# Antibody variants against a DsrE family protein

The target was a DsrE family protein from Acidithiobacillaceae.

Target sequence: MQWTVLIRSVAGSESNPVLHALRTAIAALADDIQVKVFFLEAAVEVLRSGAQTAHAVHHDLLAEIRELGGEIHVIVLPNDAGDPFLPGVKIGNMATLVRSMKSSDQVISF

Starting antibody Fv, numbered sequentially along each chain: VH: EVQLVQSGAEVKKPGSSVKVSCKASGGTLSDHAISWVRQAPGQGLEWMGGIVPIYGKINYAQKFQGRVTITADESTSTAYMELSSLRSEDTAVYYCARGDPWTSELDIWGQGTLVTVSS VL: NFMLTQPHSVSESPGKTVTISCTRSSGNIIYHFVYWYQQRPGSAPTTVIIRNRQRPSGVPDRFSGSIDSSSNSASLTISGLKTEDEADYYCQSSDDSTDNVVFGGGTKLTVL

Predicted complex (target, then binder):
Amino acid sequence: MQWTVLIRSVAGSESNPVLHALRTAIAALADDIQVKVFFLEAAVEVLRSGAQTAHAVHHDLLAEIRELGGEIHVIVLPNDAGDPFLPGVKIGNMATLVRSMKSSDQVISF
Amino acid sequence: EVQLVQSGAEVKKPGSSVKVSCKASGGTLSDHAISWVRQAPGQGLEWMGGIVPIYGKINYAQKFQGRVTITADESTSTAYMELSSLRSEDTAVYYCARGDPWTSELDIWGQGTLVTVSS
Amino acid sequence: NFMLTQPHSVSESPGKTVTISCTRSSGNIIYHFVYWYQQRPGSAPTTVIIRNRQRPSGVPDRFSGSIDSSSNSASLTISGLKTEDEADYYCQSSDDSTDNVVFGGGTKLTVL
């Protein structure tokens, strides 16, 4: 069984949808569900190497996801000029996302 | 069920080339990674390179750069590995393996092709 | 550029548990998935662990994988050893910068 988890939201809001998405992925992985997490839009800033202090809790959860065998993907425009992404993040495109969605039993967006 | 079927054993002379084929039956190669891995007699596994046909992505191990060519024919669901300038130390079983195009996972292995290089 | 180091051989009795280590020489292992392959004599390898700890369909749950960041190593653990588990076992990971695949040297498991 495989899930695709989409994360588009800005981190740090009161609802903190990024935190809930990462905890959902961890719970699914703990239940032997294969999980591919895709960061896109504003959420990609969580994954920047220069964001470590601002997003320490999220980075800890990402490390736990990888330890459990979860994949972390980021979708950026071809002209992205931001800081490099954290180690262990796969840079993909919309074709990568569509393939993951087609092979998944659930697609969950945050 | 998807299987990878490789071409038969070959005996080659030093300095020649070999081309091994790897055909997917019961599935397709187009959106998968295909890796080539060899194993000399009594030795471990050694990655040679791989291809993701749908993205045109090809990577070669440094050791084989310039001697190995990996290609795929999506219409026949067949991948190929050609190794040139053969030496006796190239005697090995050559495996193809299918995996996820975005990770280094290998999930389905071919039966192997013995290539013997002797004078 | 990195290496994966495995013990050359391990042995244990039927019904017991064995652990095979796989140590990464450079780069933090937590950022690079580890895979495990079983190879019986004269046969192609088969996959027993993917992405650190996950089992492909058909692999018994007595096979398990783990990561230890403090020692920069992965482990394959086989509990309830059976004589059919006697094989060579290879760990595998990638180079972060090139996606190149690296195998460990392999471990011969003997079940006595």
């Amino acid at each position: 069984m495989q899930w695709t988890v989409l994360i588009r939201s800005v981190a740090g809001s009161e609802s903190n949808p990024v935190l809930h998405a990462l905890r959902t992925a961890i719970a699914a992985l703990a239940d032997d569900i294969q999980v591919k997490v895709f960061f896109l839009e504003a959420a990609v800033e969580v994954l920047r190497s220069g964001a470590q202090t601002a997003h320490a809790v999220h980075h800890d959860l990402l490390a736990e996801i990888r330890e459990l065998g979860g994949e972390i993907h980021v979708i950026v425009l071809p002209n992205d000029a931001g800081d490099p992404f954290l180690p262990g993040v796969k840079i993909g495109n919309m074709a990568t996302l569509v393939r993951s969605m087609k092979s998944s039993d659930q697609v969950i967006s945050f | 069920e998807v299987q990878l079927v490789q071409s038969g054993a070959e005996v080659k002379k030093p300095g020649s080339s070999v081309k091994v084929s790897c055909k997917a039956s019961g599935g397709t190669l187009s959106d998968h990674a295909i890796s080539w891995v060899r194993q000399a007699p009594g030795q471990g596994l050694e990655w040679m390179g791989g291809i993701v046909p749908i993205y045109g992505k090809i990577n070669y191990a440094q050791k084989f750069q310039g001697r190995v060519t990996i290609t795929a024919d999506e219409s026949t669901s067949t991948a190929y590995m050609e190794l040139s300038s053969l030496r006796s130390e190239d005697t090995a079983v050559y495996y193809c393996a299918r995996g996820d195009p975005w990770t280094s996972e290998l999930d389905i292995w071919g039966q192997g092709t013995l290539v013997t290089v002797s004078s | 550029n990195f290496m994966l180091t495995q013990p050359h051989s391990v042995s244990e009795s039927p019904g017991k548990t064995v652990t095979i280590s796989c140590t990464r020489s450079s780069g933090n292992i937590i950022y690079h998935f580890v895979y495990w392959y079983q190879q019986r004599p004269g046969s192609a390898p088969t996959t027993v662990i993917i992405r650190n700890r996950q089992r492909p369909s058909g692999v018994p749950d007595r096979f398990s994988g783990s990561i230890d960041s403090s020692s920069n190593s992965a482990s394959l653990t086989i509990s309830g050893l059976k004589t059919e588990d006697e094989a060579d076992y290879y760990c595998q990971s990638s180079d972060d910068s090139t996606d190149n695949v690296v195998f460990g040297g392999g471990t011969k498991l003997t079940v006595l």

All structures and effects on binding described here were predicted by computation, not measured.

## Trial 1

By the model's reckoning, changing light R to E at position 51 and light N to K at position 52 gave a far weaker binder than the starting design. Both sat in CDR-L2, where R51 formed a salt bridge with target E71 and a hydrogen bond to the target G69 backbone, and N52 bonded to the target R66 backbone. The variant had no reliable pose, but an acid facing target E71 and a lysine near target R66 could each have been repelled.

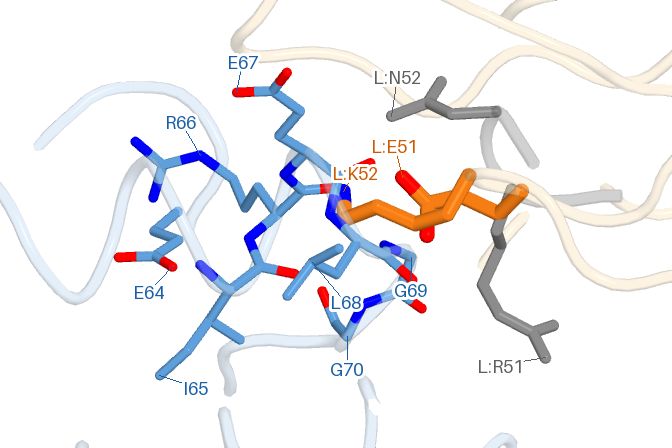
Light R to E at position 51 and N to K at position 52, overlaid on the earlier pose near target R66, E67 and G69, with old side chains gray, new ones orange and target residues blue. Throughout, dashed lines are the polar contacts of just the one model drawn; the description keeps to bonds found in a majority of the models.

## Trial 2

In our computational screen, heavy Y to P at position 55 with light I to E at position 30 was predicted to weaken binding greatly. Heavy Y55, in CDR-H2, had hydrogen-bonded to target R99, while light I30, in CDR-L1, only grazed target A63 and R66. Proline cannot replace a hydroxyl and may have distorted the loop, but the pose was uncertain and either change could have been responsible.

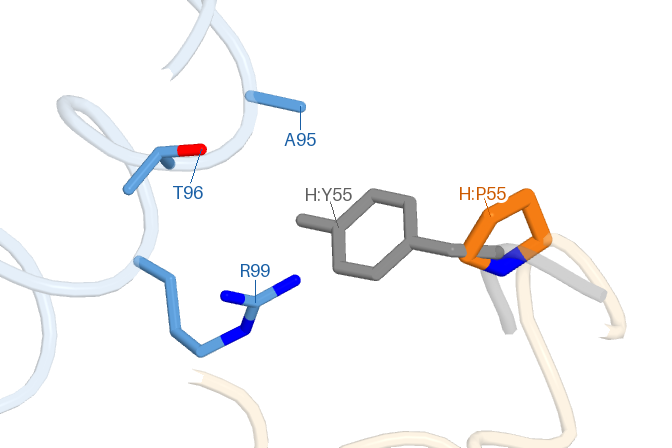
Heavy Y to P at position 55, overlaid on the earlier pose beside target T96 and R99.

## Trial 3

With heavy Y to K at position 55 and light Y to F at position 31, predicted binding weakened sharply. The lysine put a positive charge where tyrosine had bonded to target R99, a likely mismatch. Light Y31 had rested against target R66 and P87, and phenylalanine kept its ring but removed the hydroxyl. No dependable complex emerged to show which mattered more.

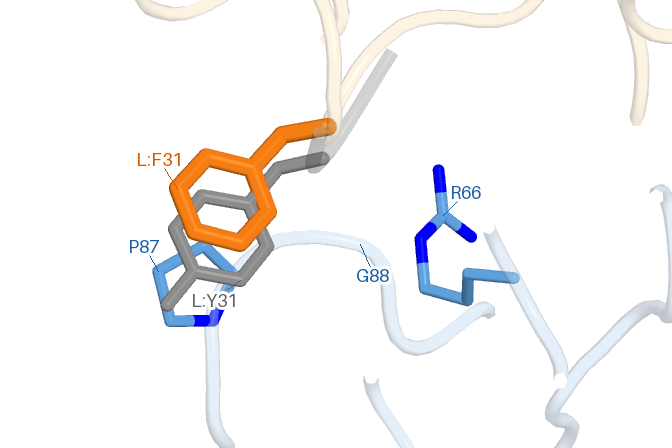
Light Y to F at position 31, near target R66, P87 and G88.

## Trial 4

The computed affinity of the variant with light I to G at position 30 and light R to K at position 53 came out behind the running best. Light R53 had formed a salt bridge with target D32 and lain against target L68. Lysine kept the charge but lacked the flat guanidinium group, and glycine may have loosened CDR-L1. Without a settled pose, both explanations stayed tentative.

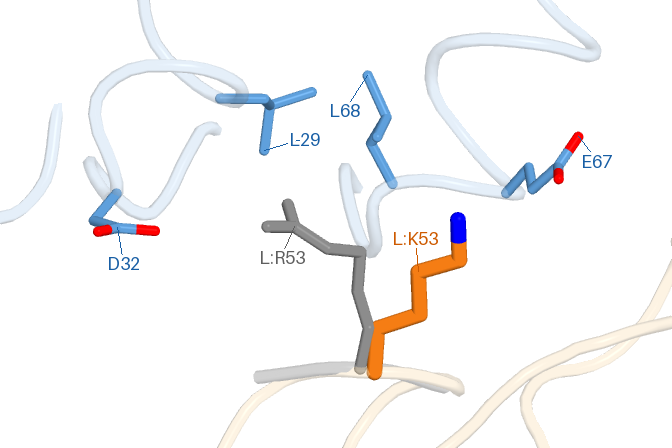
Light R to K at position 53, near target L29, D32 and L68.

## Trial 5

Were light D to I at position 99 adopted, the target was expected to be held far more weakly. This CDR-L3 aspartate had made a salt bridge with target K90. The variant could not be placed reliably, but the change was made alone, which suggested that the charge pair mattered and that a hydrocarbon side chain was a poor partner for the lysine.

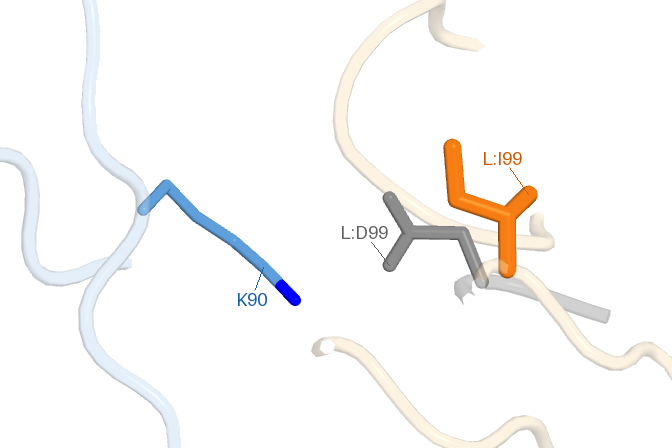
Light D to I at position 99, beside target K90.

## Trial 6

By the model's reckoning, light Y to A at position 31 made a much weaker binder than the running best. The tyrosine ring had covered target R66 and P87, both side chains that stack well against aromatics. A methyl group probably left that surface uncovered, although the model gave no firm pose.

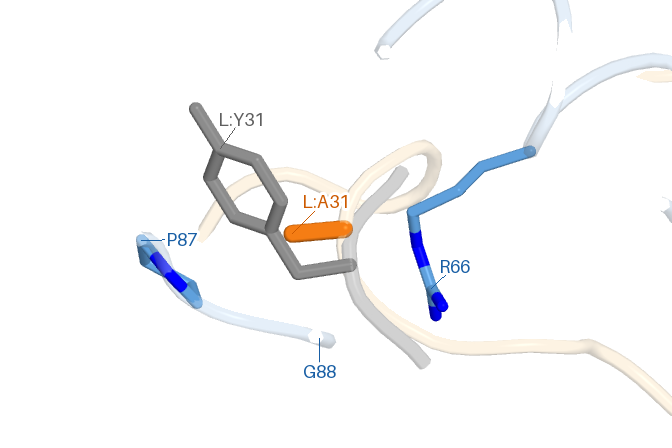
Light Y to A at position 31, near target R66, P87 and G88.

## Trial 7

Our screen predicted that heavy D to N at position 31 with heavy Y to K at position 55 would weaken binding. Heavy D31, in CDR-H1, had brushed target R99, the hydrogen-bond partner of heavy Y55. Removing an acid and adding a base plausibly made this region less welcoming to the arginine, but the new contacts were uncertain.

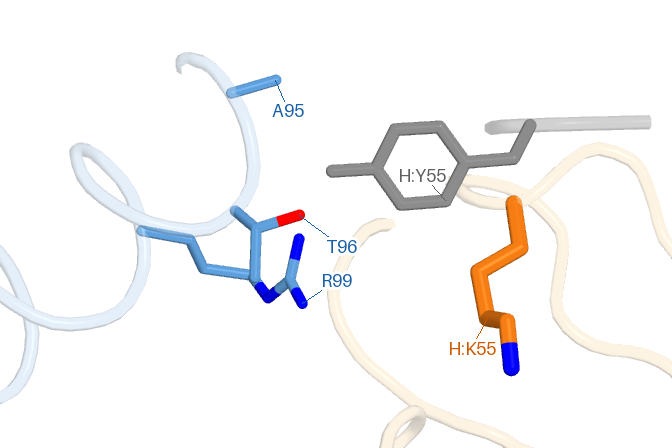
Heavy Y to K at position 55, near target T96 and R99.

## Trial 8

With light I to F at position 30, modelled binding fell steeply, and the starting design remained the running best. The isoleucine had only skimmed target A63 and R66, and the variant had no trustworthy pose, so the contacts did not explain so large a loss. A rigid ring may simply have been too bulky here.

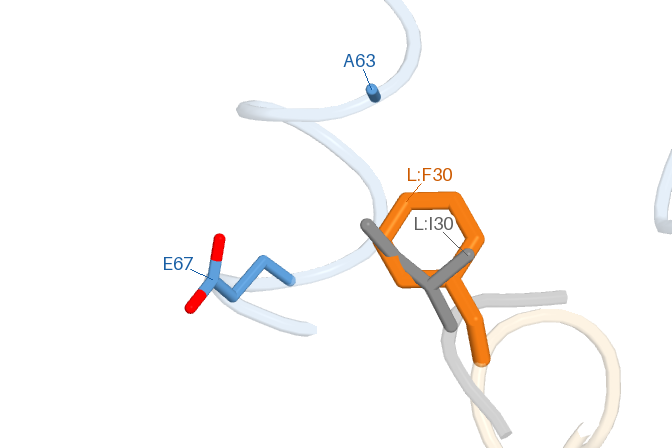
Light I to F at position 30, beside target A63 and E67.

## Trial 9

The predicted affinity of the variant with light Y to W at position 31 came out ahead of the running best. Tryptophan kept the packing against target R66 and P87, extended it to target L62 and A63, and made a backbone hydrogen bond with R66. Next door, light I30 settled against target A63 and E67. The larger ring apparently covered more of this helix, consistent with the loss seen with alanine. The change was carried forward.

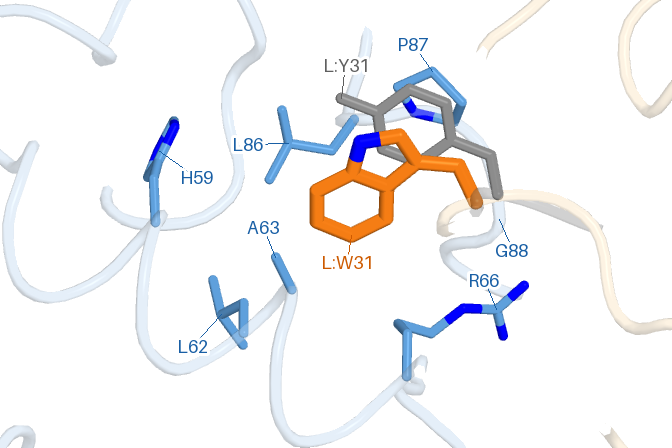
Light Y to W at position 31, among target L62, A63, R66 and P87.

## Trial 10

If heavy Y to N at position 55 and heavy W to D at position 102 were adopted, the model expected a tighter hold on the target. Heavy W102, in CDR-H3, had leaned on target T96 and made a backbone hydrogen bond with target K90. The aspartate instead met target H73 and formed a salt bridge with target R99. Heavy Y55 by now only grazed target T96 and R99, and asparagine made no lasting contact.

The salt bridge may have outweighed the like charges that came together, heavy D102 near target E71 and heavy K57 near target K90, though neither change was tested alone. Both joined the running best.

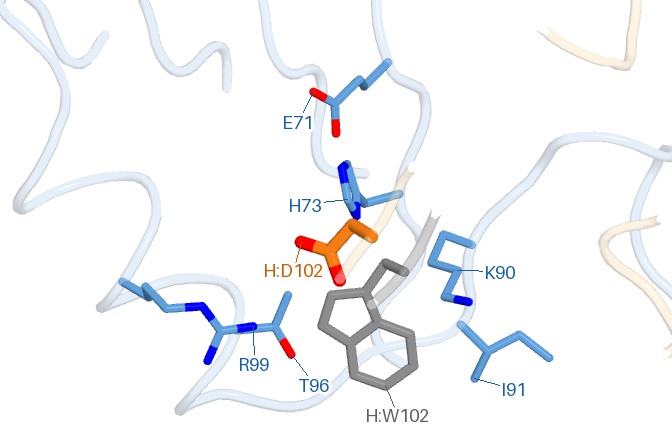
Heavy W to D at position 102, among target E71, H73, K90, T96 and R99.

## Trial 11

The model rated the variant with heavy P to L at position 101 and light R to G at position 51 a far weaker binder than the running best. Light R51 had lain across target G69 and E71 and bonded to the G69 backbone, whereas heavy P101 scarcely reached target R99. No clear pose resulted. Losing the arginine was a likely cause, as in trial 1, but replacing proline could also have reshaped CDR-H3.

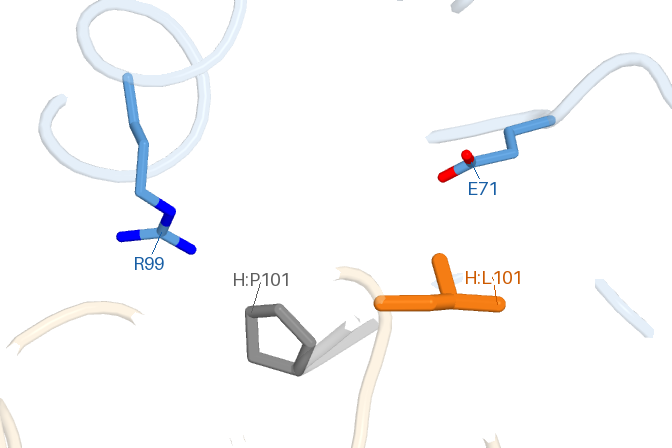
Heavy P to L at position 101, overlaid on the earlier pose near target E71 and R99.

## Trial 12

In our computational screen, light I to V at position 30 with light Q to F at position 54 was predicted to strengthen binding. Valine kept contact with target A63 but no longer reached E67. At light position 54, a hydrogen bond to the target L68 backbone gave way to broad packing against target L29, D32, I33, Q34 and G69.

Nearby, light F33 gained contact with target G70, light R51 bonded to target Q34, and light R53 took up a bond to the target L68 backbone. The new ring may thus have seated CDR-L2 more closely, though its effect was not isolated. Both changes were kept.

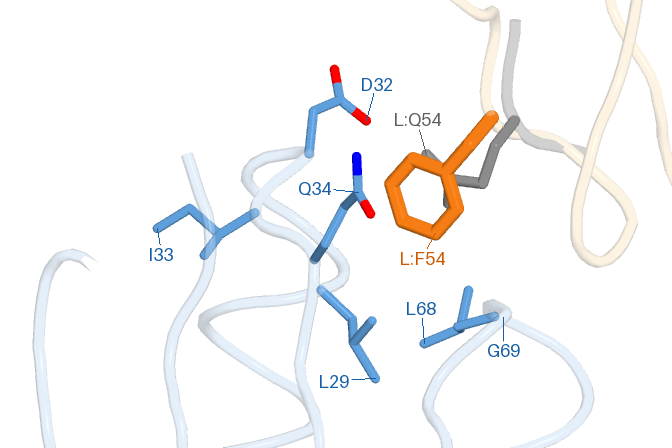
Light Q to F at position 54, among target L29, D32, I33, Q34 and G69.

## Trial 13

With light R to Y at position 53, computed binding became much weaker. In the running best, the arginine paired with target D32, hydrogen-bonded to the backbones of target L29 and L68, and packed against L68. Tyrosine retained only the packing, so the lost polar interactions were the probable cause.

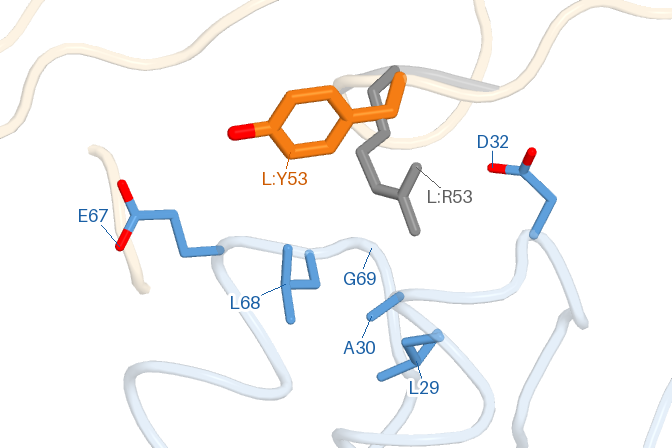
Light R to Y at position 53, near target L29, D32 and L68.

## Trial 14

Set against the running best, the predicted affinity with light V to I at position 30 and light D to L at position 96 came out about even. Isoleucine regained contact with target E67, light position 96 stayed at the fringe of target G88, and light R51 lost its bond to the target G69 backbone. The result hinted that trial 12 owed more to phenylalanine than to valine, although the change at 96 clouded the comparison. Neither change was carried forward.

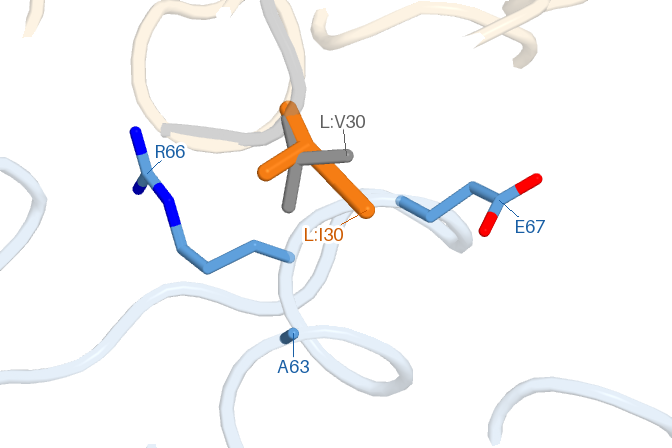
Light V to I at position 30, near target A63, R66 and E67.

## Trial 15

Were light R to F at position 53 adopted, the predicted hold on the target would be far weaker. Phenylalanine lost the salt bridge to target D32 and the bonds to the target backbone, and hardly reached target L68. As with tyrosine, an aromatic ring seemed unable to stand in for a charged hydrogen-bond donor.

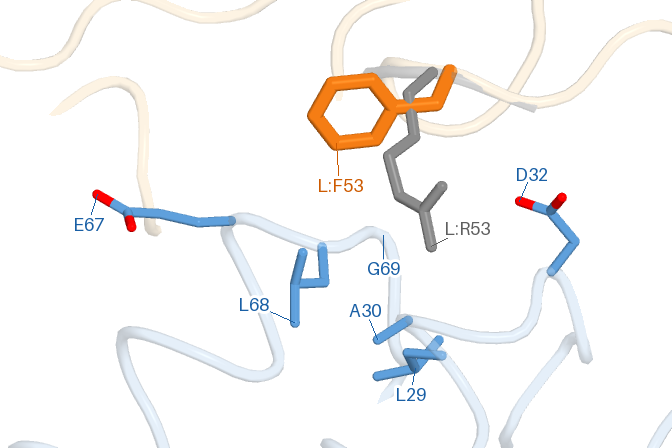
Light R to F at position 53, near target L29, D32 and L68.

## Trial 16

By the model's reckoning, light N to T at position 52 with light R to P at position 53 gave a much weaker binder than the running best. The asparagine had bonded to the backbones of target R66 and E67, whereas threonine merely brushed E67. Proline rested against target L68 and G69 without any of the arginine's polar contacts, and light R51 lost its packing against target G69. The single changes at 53 suggested that losing arginine could have sufficed, leaving threonine's share unclear.

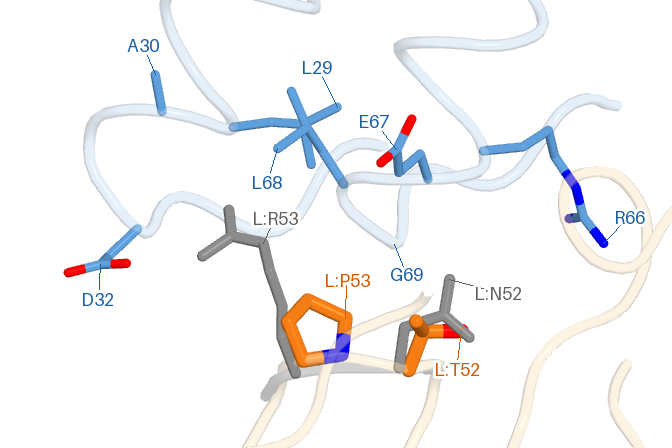
Light N to T at position 52 and R to P at position 53, near target D32, R66, E67 and L68.

## The resulting design and what the predictions favored

The best design overall came from trial 12 and was predicted to bind far better than the start. It carried heavy N55 and D102 and light V30, W31 and F54.

Final sequence: VH: EVQLVQSGAEVKKPGSSVKVSCKASGGTLSDHAISWVRQAPGQGLEWMGGIVPINGKINYAQKFQGRVTITADESTSTAYMELSSLRSEDTAVYYCARGDPDTSELDIWGQGTLVTVSS VL: NFMLTQPHSVSESPGKTVTISCTRSSGNIVWHFVYWYQQRPGSAPTTVIIRNRFRPSGVPDRFSGSIDSSSNSASLTISGLKTEDEADYYCQSSDDSTDNVVFGGGTKLTVL

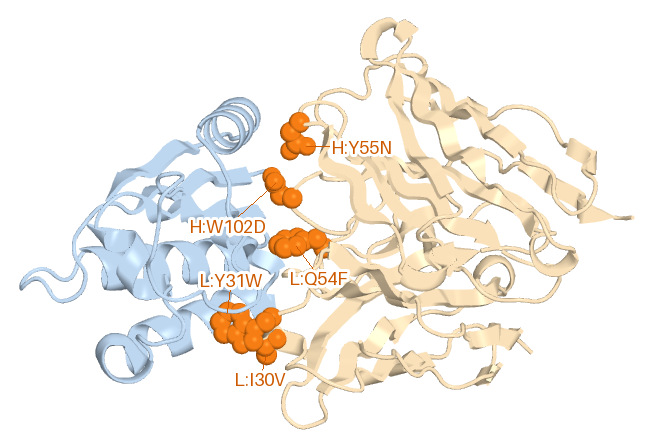
The whole final complex, with the target pale blue, the binder pale orange and side chains that differ from the start as orange spheres.

The predictions favored an interface carried largely by the light chain. In CDR-L2, the clearest preference was arginine at light 53, facing target D32 and nearby backbone. Light R51, against target Q34, G69 and E71, and light N52, bonded to the target backbone, also appeared worth keeping, though they were only changed in pairs. Large aromatics suited light 31, where tryptophan spanned target L62, A63, R66 and P87, and probably light 54. Light 30 accommodated a modest branched side chain, valine or isoleucine.

Around this core, the predictions favored acids opposite the target's basic residues: light D99 for K90, heavy D102 for R99 on the evidence of a paired change, and possibly the never-varied heavy D100 for K36. They argued against aromatics at light 53, phenylalanine at light 30, alanine at light 31 and isoleucine at light 99. Less directly, they also discouraged glycine or proline in the contacting loops at the positions tried, glutamate at light 51, and lysine at heavy 55 beside target R99.